The most distinctive residue of the site is a strand glutamate, which the starting antibody Fv grips with hydrogen bonds from a short stretch of its heavy chain. It belongs to an ABM domain-containing protein from Simonsiella muelleri. All structures and binding outcomes described here are computed, and none comes from an assay.

Target sequence: MIGAVSDCSVPLENQAEFEKLMSDFIRYTRRQPGCIYYDFGRVAGNSTQYIVVQKWATEADLENYLADPEFRLKVMKIIKLAKDLLAVETFNLLI

Starting design: VH: QVQLVQSGAEVKKPGSSVKVSCKASGGSSRVRGISWVRQAPGQGLEWMGSIGSLTGIANYAQKFQGRVTITADESTSTAYMELSSLRSEDTAVYYCARPTFVSLDHWGQGTLVTVSS VL: DIQMTQSPSSVSASVGDRVTITCRASQGVYIFLNWYQQKPGKAPKLLIYAYSNLQSGVPSRFSGSGSGTDFTLTISSLQPEDFATYYCQQLRKGGTFGQGTKVEIK

Folding the sequences together gives this model.
């Protein structure tokens, strides 16, 4: 299983739209083959920071998702609203 | 606004090590996530590795595996890249850069490391 | 590692010319394709991220396109300040750069 984490900063004026687009994006992502978990939250004590956490059954499932044209269309809208969106970190889940 | 300020130029002997620092300030001052890229004189950009912003786990280009160590000190907002067993072909400008989800959008000024006998 | 091949290695062009630079990845890189501009003695500057999005402050004469393994940077009307070397970069696995394309203004 593959875990993935990322974080981003979203300016206060963009948060309502960001969370709306993320809700749609999460519904899309959770339907993808091999998606076990995908959610996001605001960092406690930091009003502009968000964390995304993910689980995928296999690396191939994650790669198929990243290759999907709908992933591209949806993610492009989201990345325009965030600042300091950091690279996704992946790791093998041992349990 | 994120700013990345690197340590000064160094002259090193073959077989020694160099440790370059990269201090982050402004915006998010986190130093996990920093990537290291070098450029030999007259040559292109070469990615060396990065340290994960949340996990703190470093990943290295295969060429540098075993010779490079990338670390971060959150208490001083400073990232480090150490390259060991220096050779003359390691003469380059070394950059730190802050990755986003998709890109490297903020870069340090660069640090010239000269390896000469 | 994913290999990135840029073409051409250099270009000589006049102000007002259209310049096209191509980049090919050894395997698919999805949206994780970027373009950088570097002037002599300076750090690289991000121009295009996620293969087609202009970074803030970048003139609209720059555009990116492509899909899969093949990507293109276009300068629609070359200006004197566009003299530089341009690099593509994939950020899908690691961060491999193309070898660069030097654009010279006559």
């Amino acid at each position: 299983m593959i875990g993935a984490v990322s974080d981003c900063s979203v300016p206060l004026e963009n948060q309502a739209e960001f969370e709306k687009l993320m809700s749609d994006f999460i519904r899309y992502t959770r339907r993808q083959p091999g998606c076990i978990y995908y959610d996001f939250g605001r960092v406690a004590g930091n009003s502009t920071q968000y964390i995304v956490v993910q689980k995928w059954a296999t690396e191939a499932d994650l790669e198929n998702y990243l290759a999907d044209p709908e992933f591209r269309l949806k993610v492009m809208k989201i990345i325009k609203l965030a600042k300091d969106l950091l690279a996704v970190e992946t790791f093998n889940l041992l349990i | 606004q994120v700013q990345l300020v690197q340590s000064g130029a160094e002259v090193k002997k073959p077989g020694s090590s160099v440790k370059v620092s990269c201090k982050a300030s402004g915006g998010s001052s986190r130093v996990r996530g920093i990537s290291w890229v070098r450029q030999a004189p007259g040559q292109g950009l070469e990615w060396m590795g990065s340290i994960g912003s949340l996990t703190g786990i470093a990943n290295y280009a295969q060429k540098f595996q075993g010779r490079v160590t990338i670390t971060a000190d959150e208490s001083t907002s400073t990232a480090y890249m150490e390259l060991s067993s220096l050779r003359s072909e390691d003469t380059a400008v070394y950059y730190c850069a802050r990755p986003t989800f998709v890109s490297l959008d903020h870069w340090g000024q660069g640090t010239l490391v000269t390896v000469s006998s | 590692d994913i290999q990135m091949t840029q073409s051409p290695s250099s270009v000589s062009a006049s102000v007002g010319d259209r310049v096209t630079i191509t980049c090919r990845a050894s395997q698919g890189v999805y949206i994780f394709l970027n373009w950088y501009q570097q002037k002599p003695g300076k750090a690289p500057k991000l121009l295009i991220y996620a293969y087609s999005n202009l970074q803030s402050g970048v003139p609209s004469r720059f555009s990116g396109s492509g899909s899969g393994t093949d990507f293109t940077l276009t300068i629609s009307s070359l200006q004197p300040e566009d003299f530089a070397t341009y690099y593509c970069q994939q950020l899908r696995k690691g961060g491999t750069f193309g070898q660069g394309t030097k654009v010279e203004i006559k």

Residues are numbered sequentially along each chain, not by an antibody scheme. Binder residues are marked heavy-chain or light-chain, and all others belong to the target.

The glutamate is E89. The heavy chain covers it, the strand from V5 to D7 and the stretch from L85 to V88, and it also reaches I79. The light chain lies across a helical surface that is acidic at E59 and E63 and largely nonpolar beyond them, apart from R72. Each step mutates the parent sequence, meaning the best design so far, and is compared with it.

## Step 1: heavy-chain P99R

If heavy-chain P99R is applied, binding is predicted to stay flat. The CDR-H3 proline only grazes L86 and A87, whereas arginine rests against A87, and heavy-chain L54 picks up target I51. The new charge finds no acidic partner, which may explain why the larger residue adds little. The parent sequence is kept.

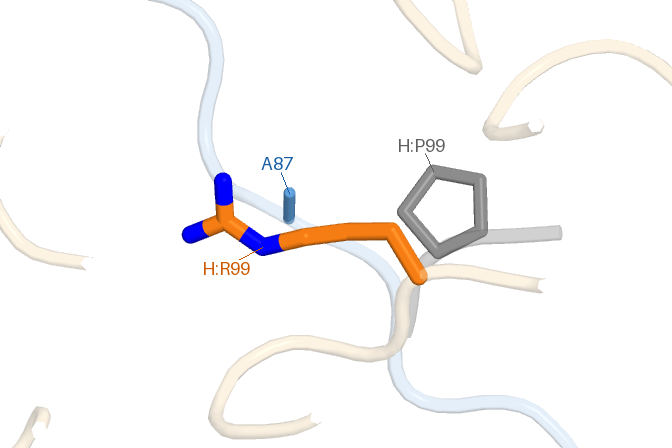
Heavy-chain P99R beside target A87, with the old side chain in gray, the new one in orange and the target in blue. Throughout, dashed lines are the polar contacts of just the one model drawn; the text goes by what most predictions agree on, which may be fewer bonds.

## Step 2: heavy-chain P99R and light-chain Y51F

For heavy-chain P99R together with light-chain Y51F, the model gives essentially unaltered binding. The arginine again meets A87. In CDR-L2, tyrosine hydrogen-bonds to R72 and lies against both R72 and M76, while phenylalanine keeps only the packing with R72. The hydroxyl therefore seems to contribute little. Neither mutation is carried forward.

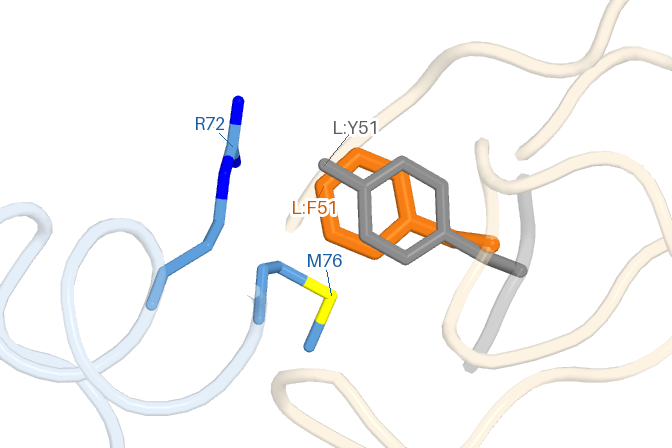
Light-chain Y51F with target R72 and M76.

## Step 3: heavy-chain F101L

Heavy-chain F101L weakens predicted binding relative to the parent sequence. This CDR-H3 phenylalanine sits among I79, L85 and V88 and forms a main-chain hydrogen bond with L85. Leucine keeps that bond and touches I79 and L85, but no longer reaches V88.

New contacts elsewhere, including a hydrogen bond from heavy-chain S53 to D7, do not compensate. The hydrophobic hollow probably needs the length and breadth of the ring, and phenylalanine stays.

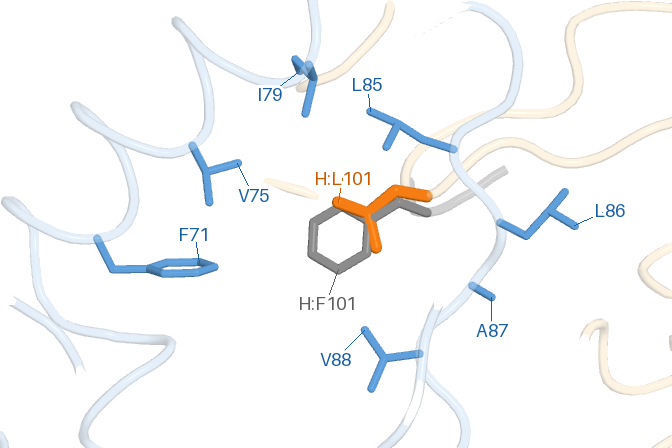
Heavy-chain F101L among target residues including I79, L85 and V88.

## Step 4: heavy-chain S28I

With heavy-chain S28I in place, binding is expected to remain about level. Serine and isoleucine alike only brush D84 from CDR-H1, although heavy-chain V102 gains contact with I79. A branched hydrocarbon has little to offer a carboxylate at the rim of the site, and the mutation is dropped.

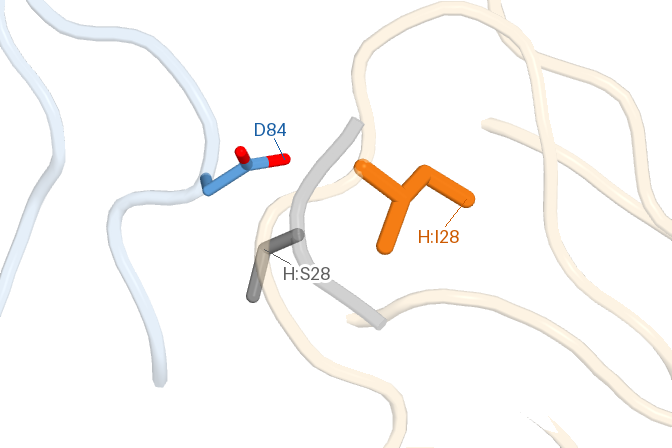
Heavy-chain S28I near target D84.

## Step 5: heavy-chain L54R

The model reports impaired binding for heavy-chain L54R. Leucine in CDR-H2 lies along V5, S6 and D7. Arginine retains the V5 contact and the backbone hydrogen bond to E89, but exchanges the remaining packing for a salt bridge with D7.

Since heavy-chain R30 already pairs with D7 in the parent sequence, another positive charge may be worth less than a close nonpolar fit against the strand. Leucine is retained.

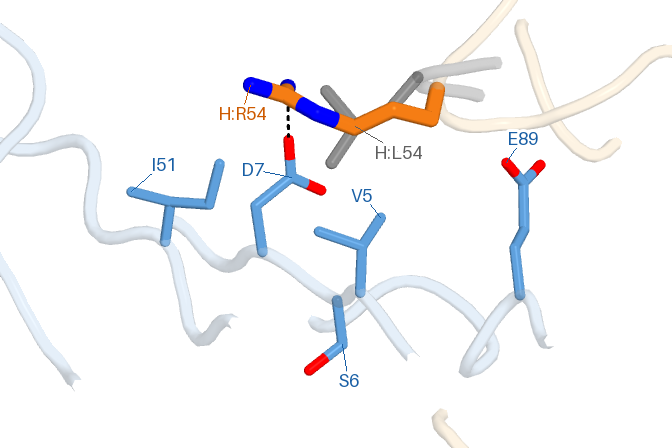
Heavy-chain L54R with target V5, S6, D7, I51 and E89.

## Step 6: heavy-chain P99R and light-chain I31L

Combining heavy-chain P99R with light-chain I31L improves predicted binding. The arginine settles against A87 as before. In CDR-L1, isoleucine touches R72 and M76, whereas leucine touches R72 and F71. Heavy-chain F101 also reaches F71, heavy-chain S28 hydrogen-bonds to D84, and the backbone of light-chain A50 bonds to R72.

These changes suggest a small resettling of both chains. P99R alone is neutral, but I31L is not tested alone on this parent, so the gain can only be assigned to the pair. Both mutations enter the parent sequence.

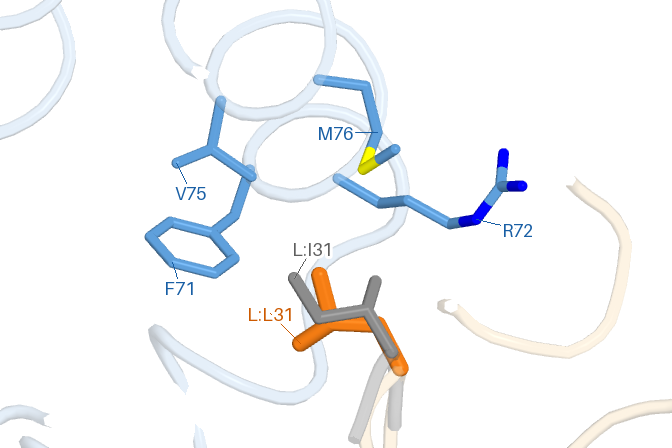
Light-chain I31L with target F71, R72, V75 and M76.

## Step 7: light-chain Y30D

If light-chain Y30D is introduced, binding is predicted to fall. In the parent sequence this CDR-L1 tyrosine lies over E63, L66 and A67 and hydrogen-bonds to E63. Aspartate still touches L66 and A67 but loses E63 altogether. The hydrogen bonds from light-chain A50 and S52 to R72 also disappear, as does the contact of heavy-chain F101 with V75.

A short acidic side chain is plausibly a poor match for a nonpolar patch bordered by glutamate, so the change may loosen the surrounding interface. Tyrosine stays.

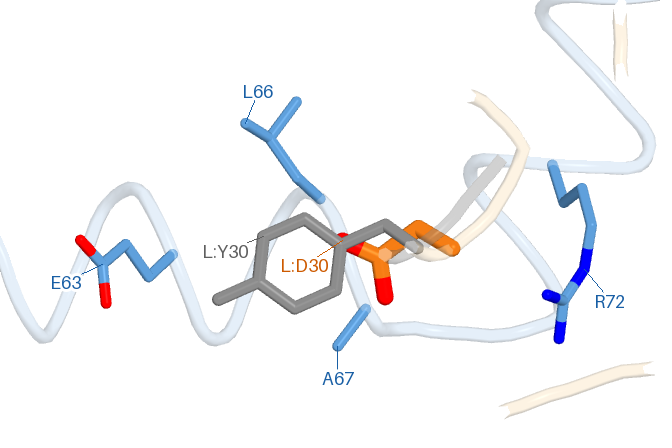
Light-chain Y30D with target E63, L66, A67 and R72.

## Step 8: light-chain R92F

Modelling light-chain R92F gives improved binding. The CDR-L3 arginine forms a salt bridge with E63, and phenylalanine instead lies against that residue. Neighbouring light-chain K93 regains the bridge to E63 that it has in the starting design, while light-chain L31 loses contact with R72.

The likely reading is that lysine suffices to pair with the acid, leaving the adjacent position free to bury surface with a ring. R92F is carried forward.

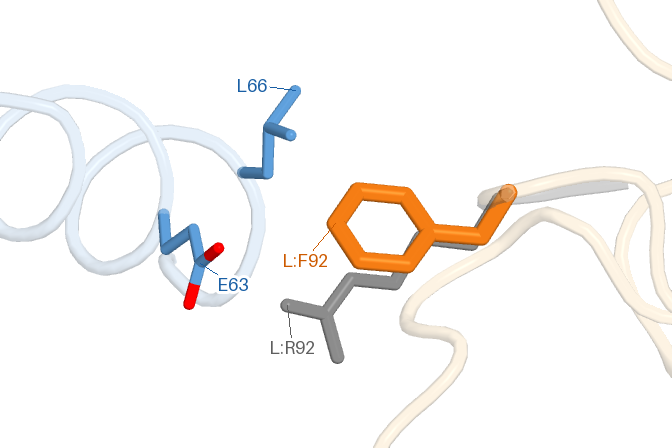
Light-chain R92F beside target E63 and L66.

## Step 9: light-chain Y51F

Light-chain Y51F, now on its own, leaves computed binding about where the parent sequence has it. Phenylalanine gives up the hydrogen bond to R72 but stays against its side chain. An exposed bond of this kind competes with water, which could account for its small value. The parent sequence is unchanged.

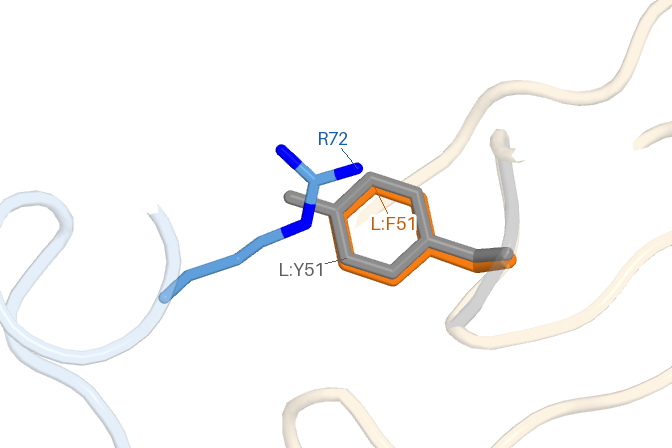
Light-chain Y51F against target R72.

## Step 10: heavy-chain G52E

When heavy-chain G52E is applied, predicted binding drops sharply. The CDR-H2 glycine only skims E89, but glutamate brings a negative charge close to it. The rest of the loop suffers too: heavy-chain S53, L54 and T55 lose packing with L86, D7 and E89, respectively.

Contacts gained with L85, L86 and I79 elsewhere do not make up for this. Repulsion is the probable cause, perhaps compounded by crowding where glycine has no side chain. The mutation is discarded.

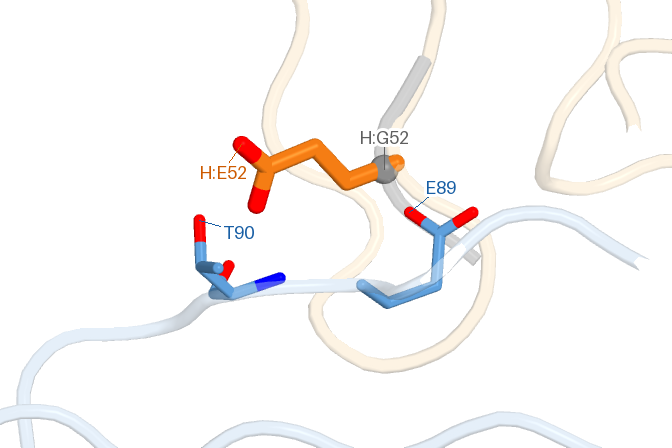
Heavy-chain G52E near target E89 and T90, with the old binder laid onto the new pose.

## Step 11: light-chain L31I

The model returns little change in binding for the reversion light-chain L31I. Leucine at this point touches F71, and isoleucine touches both F71 and R72. Either branched residue apparently serves in this background, which cautions against crediting leucine alone for step 6. Leucine remains in the parent sequence.

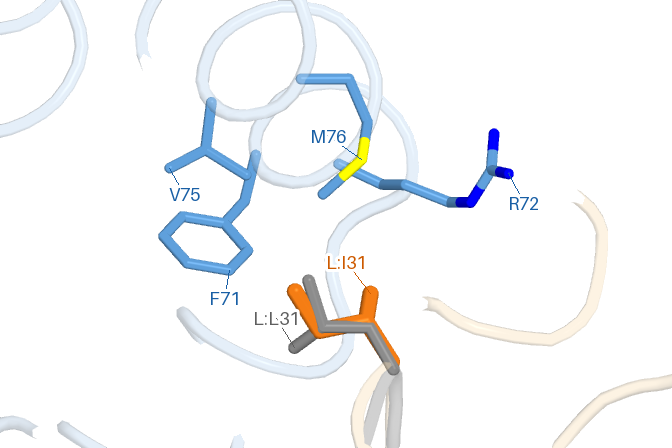
Light-chain L31I with target F71, R72, V75 and M76.

## Step 12: light-chain F32W

Light-chain F32W strengthens predicted binding over the parent sequence. The CDR-L1 phenylalanine has no persistent contact with the target, whereas tryptophan reaches L66 and F71. The larger indole seems to span a gap and cover hydrophobic surface that the smaller ring cannot reach. F32W joins the parent sequence.

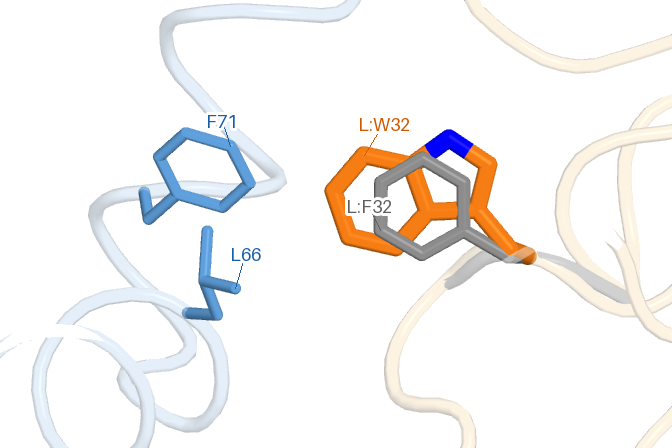
Light-chain F32W with target L66 and F71.

## Step 13: light-chain Y51F

If light-chain Y51F is made in this background, binding is expected to hold steady. Here the tyrosine already lacks its hydrogen bond, so both rings simply lean on R72, and heavy-chain L54 gains contact with target I51. As in steps 2 and 9, the hydroxyl appears dispensable. Tyrosine is left in place.

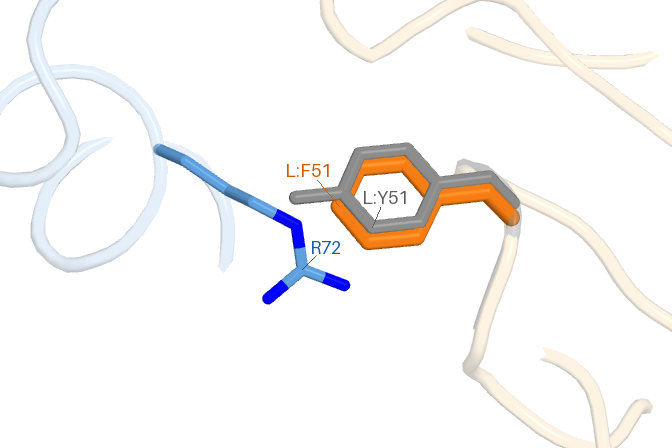
Light-chain Y51F next to target R72.

## Step 14: heavy-chain R30H

Modelled binding is much the same with heavy-chain R30H. The CDR-H1 arginine forms a salt bridge with D7, while histidine hydrogen-bonds to D84 and rests on L86. Heavy-chain R32 takes over the bridge to D7, and heavy-chain L54 loses contact with S6. The spare arginine probably cushions the exchange, which is not carried forward.

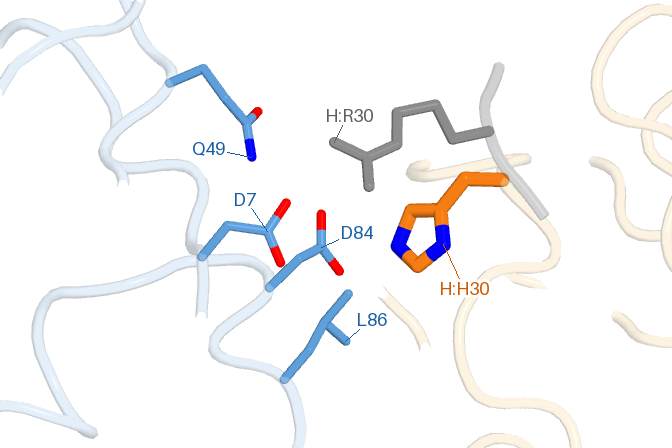
Heavy-chain R30H with target D7, Q49, D84 and L86.

## Step 15: heavy-chain T55D

Heavy-chain T55D greatly weakens predicted binding. This CDR-H2 threonine lies against E89 and hydrogen-bonds to it through both backbone and side chain. Aspartate loses these interactions and sets one carboxylate beside another. As in step 10, negative charge near E89 seems costly, and here it also replaces a hydroxyl donor. Threonine is kept.

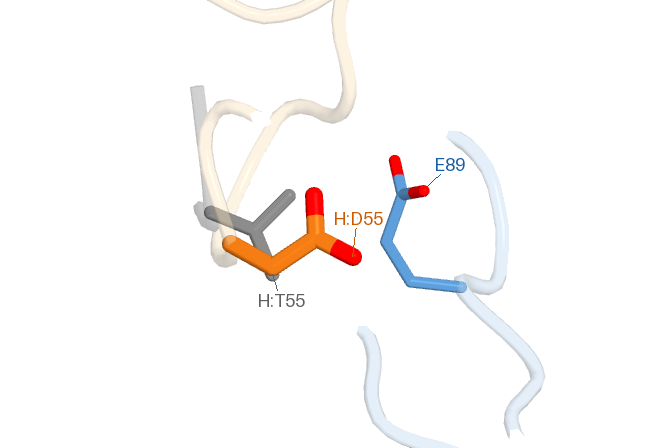
Heavy-chain T55D beside target E89.

## The resulting design

The best design is that of step 12, which carries heavy-chain P99R and light-chain I31L, F32W and R92F. It is predicted to bind far better than the starting design, and its interface is modelled with confidence.

Final design: VH: QVQLVQSGAEVKKPGSSVKVSCKASGGSSRVRGISWVRQAPGQGLEWMGSIGSLTGIANYAQKFQGRVTITADESTSTAYMELSSLRSEDTAVYYCARRTFVSLDHWGQGTLVTVSS VL: DIQMTQSPSSVSASVGDRVTITCRASQGVYLWLNWYQQKPGKAPKLLIYAYSNLQSGVPSRFSGSGSGTDFTLTISSLQPEDFATYYCQQLFKGGTFGQGTKVEIK

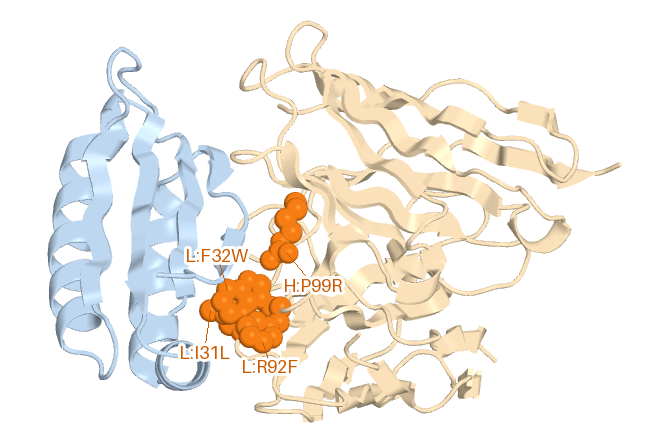
The whole final complex, with the target in pale blue, the binder in pale orange and the side chains that differ from the start as orange spheres.

## What the target asks of a binder

On the strand side, the predictions favor a compact, uncharged CDR-H2 around E89, with glycine at heavy-chain 52, a hydroxyl donor at heavy-chain 55 and leucine at heavy-chain 54 along V5 to D7. They also favor phenylalanine at heavy-chain 101, set among V75, I79, L85 and V88 with its backbone bonded to L85.

On the helical side, they favor aromatic cover of E63, L66, A67 and F71: tyrosine at light-chain 30, tryptophan at light-chain 32 and phenylalanine at light-chain 92, with light-chain K93 pairing with E59 and E63. Light-chain 31 accepts leucine or isoleucine, light-chain 51 accepts tyrosine or phenylalanine, and heavy-chain 28 and 30 tolerate the substitutions tried.

Above all, the predictions argue against acidic residues beside E89. They also disfavor aspartate at light-chain 30, a smaller side chain at heavy-chain 101, and trading the packing of heavy-chain L54 for an extra salt bridge.